Interviewer: Which surface of the target does this binder cover?

Designer: A largely hydrophobic, helical surface, edged with charged residues, on the bacterial flagellar secretion chaperone FliS. The binder is a 63-residue miniprotein with three helices. All structures and outcomes here are computed predictions, not experimental measurements.

Interviewer: The target sequence is MTGGGFRAYQKTEVVTADPKKLVILCYEGAISSLKLAKTKLYAREYEAKGNAVQNALDLLNELRGALDFEKGGEIARNLDLLYAYWTRHIINAGMDQDPRGFDPVISMLEEIKSALEVAYFGSREGPWK

The starting binder is VSEEDLTPDDVREIAEDVIEDALEIASSSDVEDSAKAVEYFARAIAADGPGLRRFLRRFFGRR

Structure prediction before any mutation:
């Protein structure tokens, strides 16, 4: 399978992409990793599930480290709270062997990613979506 | 009143606030103000662009 859109401009685009696209790539990566973790958990492939969960955690941690609390104020603080909650939630879902536990995080990530795409590209009907 | 005490309802409300802020940027009628707002919002989320870039290069390189 092709695995979402972030692979389309990977190594070369990552070198030249502006920060807005880099954030979208992180969100897409986290969503894709959580969906993979869910699939692997249903298949009882626990090592692969653990690797997928770790990938999602790495992306969330990197997003947290990128926040600017000086200039970002309330938005940065709100995102930090979300990233922390999601981190704990997906760890618990993985430990509880609960594939449905990933769904709330996936849903919120998808909603926020969509809102960011609208904000960054100035259209409610983003042409590439 | 700490991050560890957030309920699912609290988290949903916080997510909705972020979404509303992002969508308000998109609905600005003033092009110059909209561009400035997008920059502040983008900076709030990813002030360390080089850091994200380095991470993603490694992340994709593992594949």
């Amino acid at each position: 399978m092709t695995g979402g859109g972030f692979r389309a401009y990977q190594k070369t685009e990552v070198v030249t992409a502006d920060p807005k696209k880099l954030v979208i790539l992180c969100y897409e990566g986290a969503i894709s990793s959580l969906k993979l973790a869910k699939t692997k958990l249903y298949a009882r492939e626990y090592e692969a599930k653990g690797n997928a969960v770790q990938n999602a955690l790495d992306l969330l941690n990197e997003l947290r480290g990128a926040l600017d609390f000086e200039k970002g104020g309330e938005i940065a603080r709100n995102l930090d709270l979300l990233y922390a909650y999601w981190t704990r939630h997906i760890i618990n879902a993985g430990m509880d062997q609960d594939p449905r536990g990933f769904d709330p995080v996936i849903s919120m990530l998808e909603e926020i990613k969509s809102a960011l795409e609208v904000a960054y590209f100035g259209s409610r009907e983003g042409p590439w979506k | 009143v700490s991050e560890e005490d957030l309920t699912p309802d609290d988290v949903r409300e916080i997510a909705e606030d972020v979404i509303e802020d992002a969508l308000e940027i998109a609905s600005s009628s003033d092009v110059e103000d909209s561009a400035k707002a997008v920059e502040y919002f983008a900076r709030a989320i990813a002030a360390d662009g080089p850091g994200l870039r380095r991470f993603l290069r490694r992340f994709f390189g593992r594949r």

Each step mutates the incumbent, the best design so far. We begin with S2T+P50E+R53D+F60Y. Binder Ser2 and Pro50 have no stable contacts, Arg53 touches target Leu22 and hydrogen-bonds to the backbone of Val14, Val15 and Ala17, and Phe60 meets target Gln10 and Val14. Is this variant predicted to bind worse?

Designer: No, better, and it becomes the incumbent. Asp53 keeps only Leu22, Tyr60 hydrogen-bonds to target Gly29's backbone, Thr2 grazes target Leu81, and Glu50 stays free. Binder Glu4 also gains a salt bridge to target Arg88. The new polar contacts may help, but no single mutation can be credited.

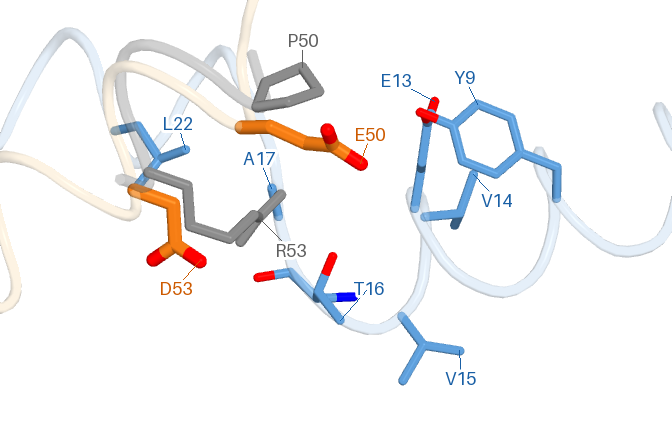
R53D and P50E near target Val14, Val15, Ala17 and Leu22, with old side chains gray, new ones orange and target residues blue. Throughout, dashed lines are the polar contacts of just the one model drawn; some don't hold up in repeat predictions, and the text doesn't count them.

Interviewer: Binder Glu39 forms a salt bridge with target Lys20. With E39D, should we expect improvement?

Designer: No, expect no meaningful change, so Glu39 stays. The shorter aspartate loses the bridge, suggesting that it contributes little.

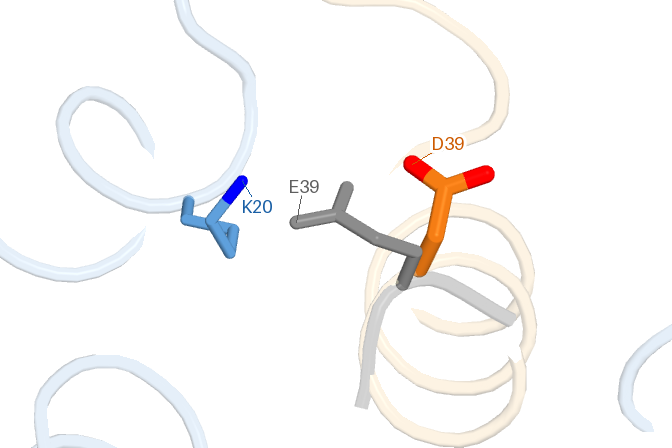
E39D beside target Lys20.

Interviewer: Binder Ser34, in the second helix, has no lasting target contact. Before I order S34R, does it hurt predicted binding?

Designer: No, it helps, and we keep it. Arg34 has no lasting contact either. Binder Ala15 and Ala44 gain target Met108 and Ile75 respectively, while the Lys20 bridge disappears. Any effect may be indirect, as the contacts offer no clear explanation.

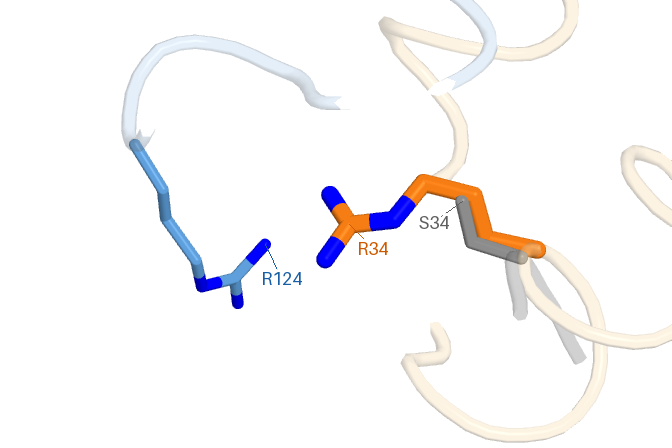
S34R with target Arg124.

Interviewer: Binder Leu56, in the third helix, rests against target Leu22 and Cys26. Is L56F going to bind worse?

Designer: Yes, worse in the model. Phenylalanine keeps both contacts and adds target Leu25, but its rigid ring may fit less comfortably than leucine.

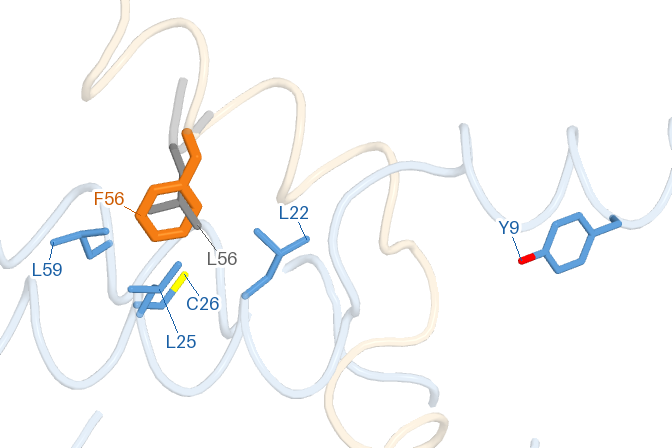
L56F among target Leu22, Leu25 and Cys26.

Interviewer: Binder Phe55 lies against target Asp58, Leu59 and Glu62. Is F55W predicted to be worse than the incumbent?

Designer: Yes, it is worse. Tryptophan also reaches target Asn55, but binder Arg12 and Ala44 lose contacts elsewhere. The larger ring may disturb how the other helices sit.

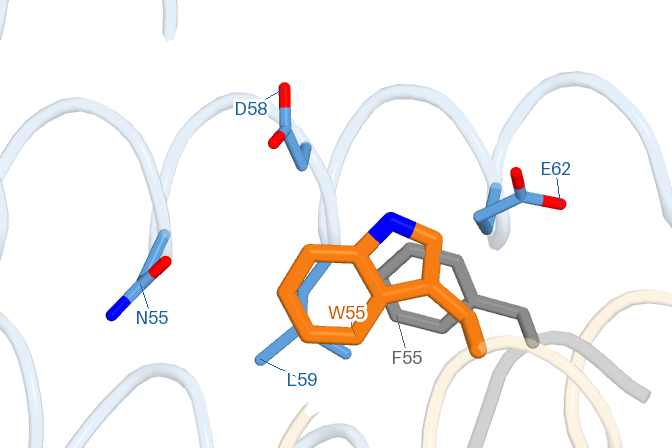
F55W against target Asn55, Asp58, Leu59 and Glu62.

Interviewer: Binder Ile45, ending the second helix, nestles among target Val23, Leu79 and Leu116. Should we expect I45R to improve things?

Designer: No, expect a steep decline. Arginine holds no stable contact and the binder shifts position. This hydrophobic patch probably cannot accommodate a buried charge.

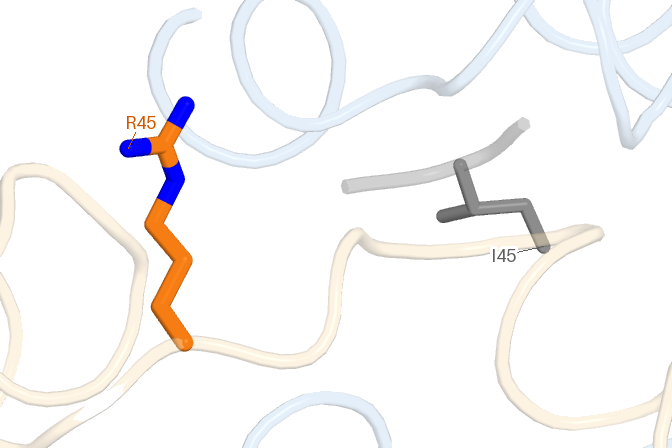
I45R with the old binder laid onto the new pose and no target residue close enough to draw.

Interviewer: Now D21Y+V38A+I45P. Binder Asp21 grazes target Ile75, Val38 touches target Tyr120, and Ile45 occupies that same patch. Does the combination hurt predicted binding?

Designer: Yes, binding is predicted to suffer greatly. Tyr21 settles against Ile75, but Ala38 loses Tyr120, and Pro45 keeps Val23 and Leu79 while losing Leu116. Reduced packing and a helix strained by proline are plausible, inseparable causes.

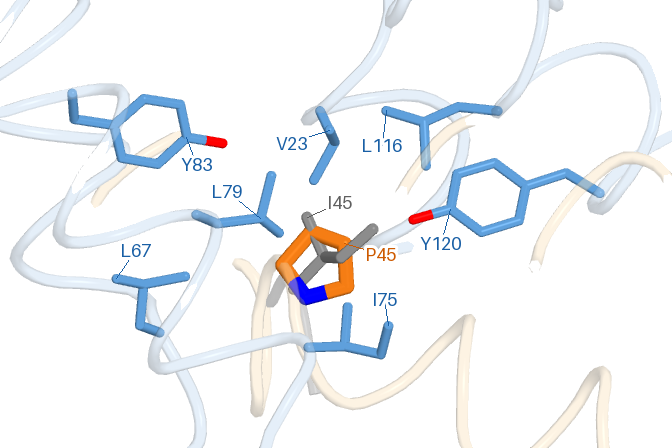
I45P near target Val23, Leu79 and Leu116.

Interviewer: Take V1I+I14T+A44F. Binder Val1 brushes target Leu81, and Ile14 touches target Asn78 and Leu82. Ala44 sits against target Gly72 and Ile75, sharing a backbone hydrogen bond with Asp68. Will this bind worse?

Designer: Yes, far worse by prediction, with no reliable placement of the binder to read contacts from. Phenylalanine might crowd alanine's close approach, or threonine might weaken the first helix's packing.

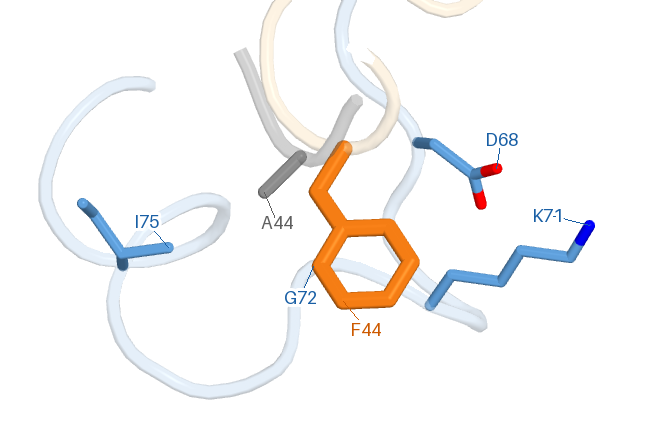
A44F with target Asp68, Lys71, Gly72 and Ile75.

Interviewer: Binder Tyr60 now only skims target Leu25 and Gly29. Is Y60E predicted to be worse than the incumbent?

Designer: Yes, it is worse. Glutamate makes no lasting contact, and a new salt bridge from binder Arg62 to target Asp58 does not compensate. Even light aromatic coverage may be useful here.

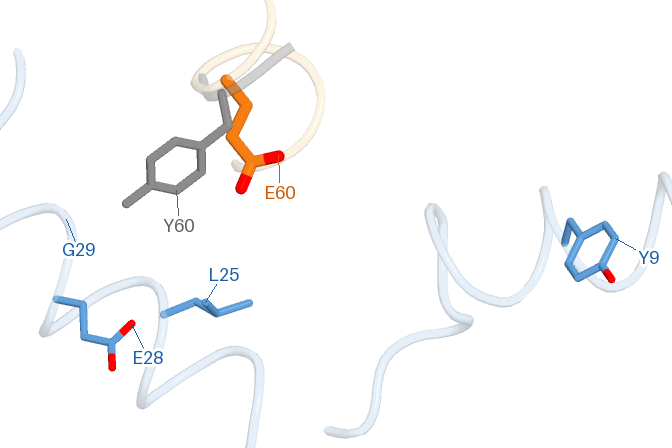
Y60E near target Leu25, Glu28 and Gly29.

Interviewer: Next is I14R+D21Y+A47G. Binder Ile14 touches target Asn78 and Leu82, and Asp21 grazes Ile75. Ala47, in a loop, touches target Asp68 and hydrogen-bonds to Ala66, backbone to backbone. Should we expect improvement?

Designer: Yes, improvement is expected, and all three carry forward. Arg14 hydrogen-bonds to Asn78 and lies along Leu81 and Leu82, Tyr21 covers Ile75, and Gly47 keeps the backbone bond. Arginine may suit this mixed surface by offering both a hydrocarbon stem and a polar tip, though its share of the gain is unknown.

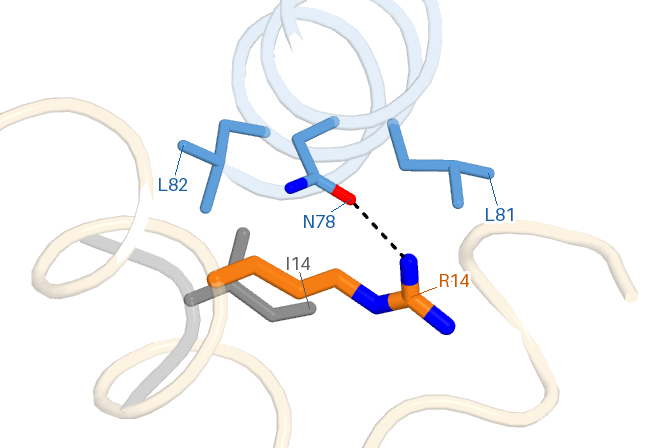
I14R against target Asn78, Leu81 and Leu82.

Interviewer: Binder Arg62, in the tail, has no persistent contact in the incumbent. Does R62L hurt predicted binding?

Designer: No, it is essentially neutral, so Arg62 stays. Leucine reaches target Gln10 and Val14, but such peripheral contacts apparently add little.

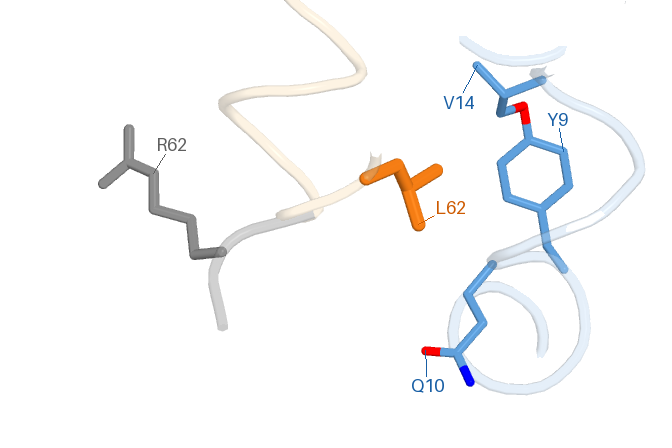
R62L near target Gln10 and Val14, with the old binder laid onto the new pose.

Interviewer: Binder Gly49 begins the third helix, lightly touching target Pro19 and Leu22. Is G49P going to bind worse?

Designer: No, it is predicted to bind better and becomes the incumbent. Proline fits against target Ala17 and Pro19, and binder Ala42 also gains Pro19. A helix's first turn tolerates proline well, so it may stiffen the backbone while adding nonpolar surface.

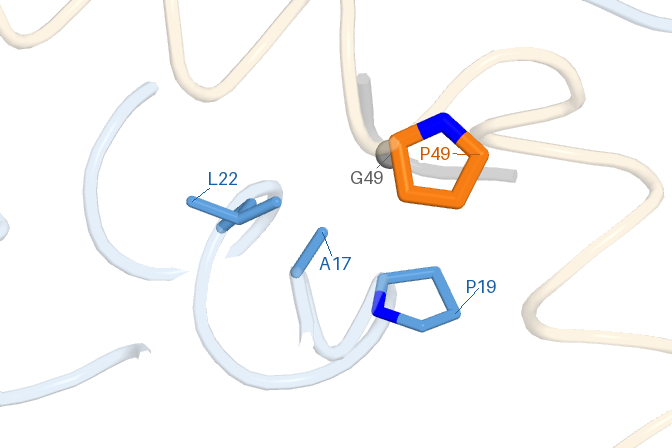
G49P beside target Ala17, Pro19 and Leu22.

Interviewer: Consider Y40L+I45L+R62K. Binder Tyr40 leans on target Lys71, Ile45 touches target Val23 and Leu79, and Arg62 is free. Is this predicted to be worse than the incumbent?

Designer: No, it is equivalent, and the incumbent stands. Leu40 keeps Lys71, Leu45 keeps both partners and adds Leu116, and Lys62 remains free. Leucine seems to preserve the hydrophobic character needed at 45.

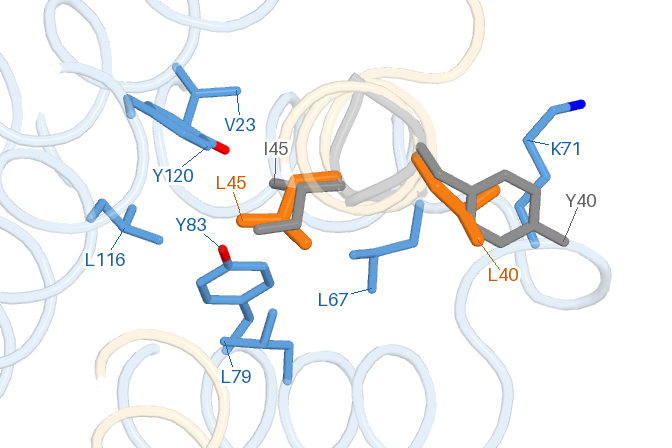
I45L and Y40L with target Val23, Lys71, Leu79 and Leu116.

Interviewer: Binder Tyr21 covers target Ile75. Should we expect Y21F to improve the binder?

Designer: No, expect a decline. Phenylalanine still covers Ile75, while contacts elsewhere reshuffle. The hydroxyl seems to matter, but no hydrogen bond to the target explains why.

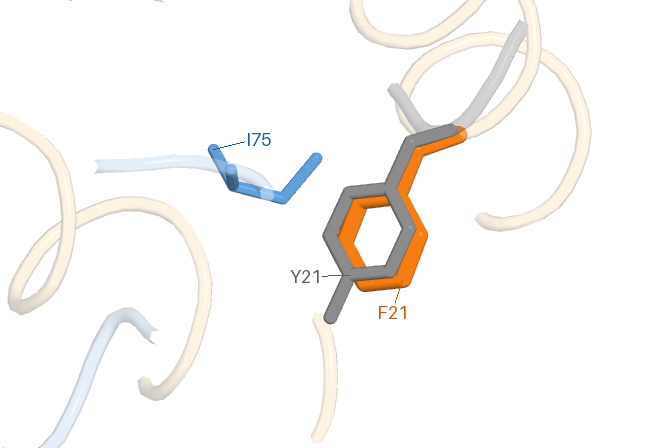
Y21F against target Ile75.

Interviewer: Now A15L+F41L+R43Y+L52V. Binder Ala15 touches target Leu82, Phe41 meets Leu116 and Tyr120, Arg43 meets Lys71, and Leu52 meets Leu22, Cys26 and Glu62. Does this hurt predicted binding?

Designer: No, it is about neutral and is not adopted. Leu15 adds target Met108 and Ile112, and Tyr43 adds Pro19, but Leu41 loses Leu116 and Val52 only brushes its neighbours. Gains and losses may cancel.

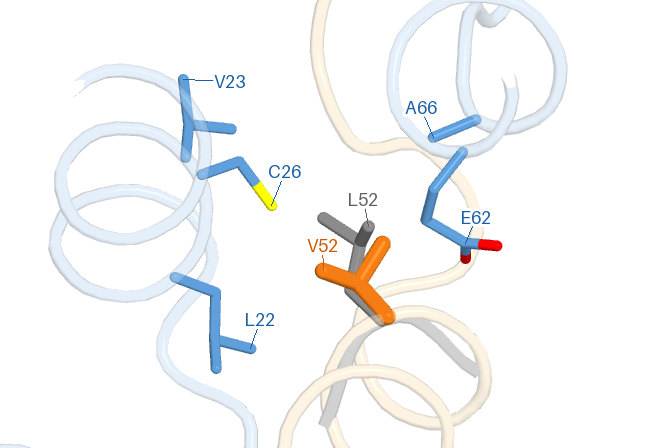
L52V near target Leu22, Cys26, Glu62 and Ala66.

Interviewer: Binder Asp48, just before the third helix, grazes target Ala66. Is D48E going to bind worse?

Designer: Yes, worse in the prediction. Glutamate grazes Ala66 too, so that contact explains nothing. Aspartate often caps the start of a helix, and glutamate may do that less well.

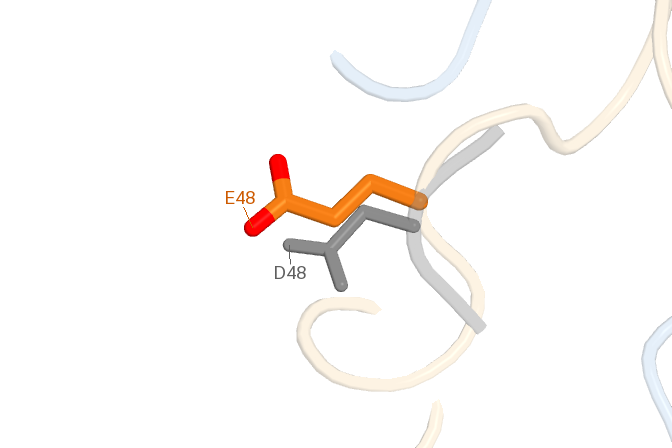
D48E, with no target residue close enough to draw.

Interviewer: Which design comes out best overall?

Designer: The incumbent carrying S2T+I14R+D21Y+S34R+A47G+G49P+P50E+R53D+F60Y. It is predicted to be far better than the start, with a confidently modelled interface.

Its sequence is VTEEDLTPDDVRERAEDVIEYALEIASSSDVEDRAKAVEYFARAIAGDPEGLDRFLRRFYGRR

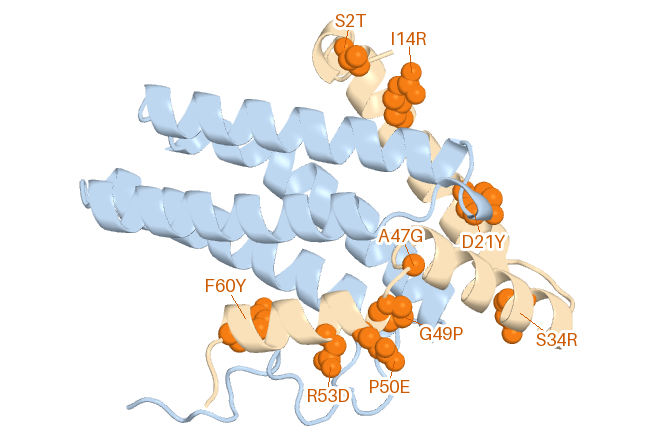
The final complex, with the target pale blue, the binder pale orange and side chains that differ from the start as orange spheres.

Interviewer: So what does this target want from a binder?

Designer: The predictions favor hydrophobic coverage from all three helices. In the first, binder Val11, Val18, Ile19 and Leu23 cover target Leu82, Leu79, Ile112 and Val118. In the second, Val38 and Phe41 meet target Tyr120, while position 45 wants isoleucine or perhaps leucine against target Val23 and Leu79. In the third, Leu52, Phe55, Leu56 and Phe59 cover target Leu22, Cys26 and Leu59. Binder Ala44 and Gly47 add backbone hydrogen bonds to target Asp68 and Ala66.

Around that core, they favor binder tyrosines at 21 and 60, aspartate at 48 followed by proline, and arginine at 34, for unclear reasons. Arg14 also fits, though it appears only in combination. They disfavor charge at 45, bulkier side chains at 55 and 56, and glutamate at 48 or 60. Proline at 45 and phenylalanine at 44 are suspect, but neither is tested alone. An extra contact or exposed salt bridge does not by itself promise better predicted binding.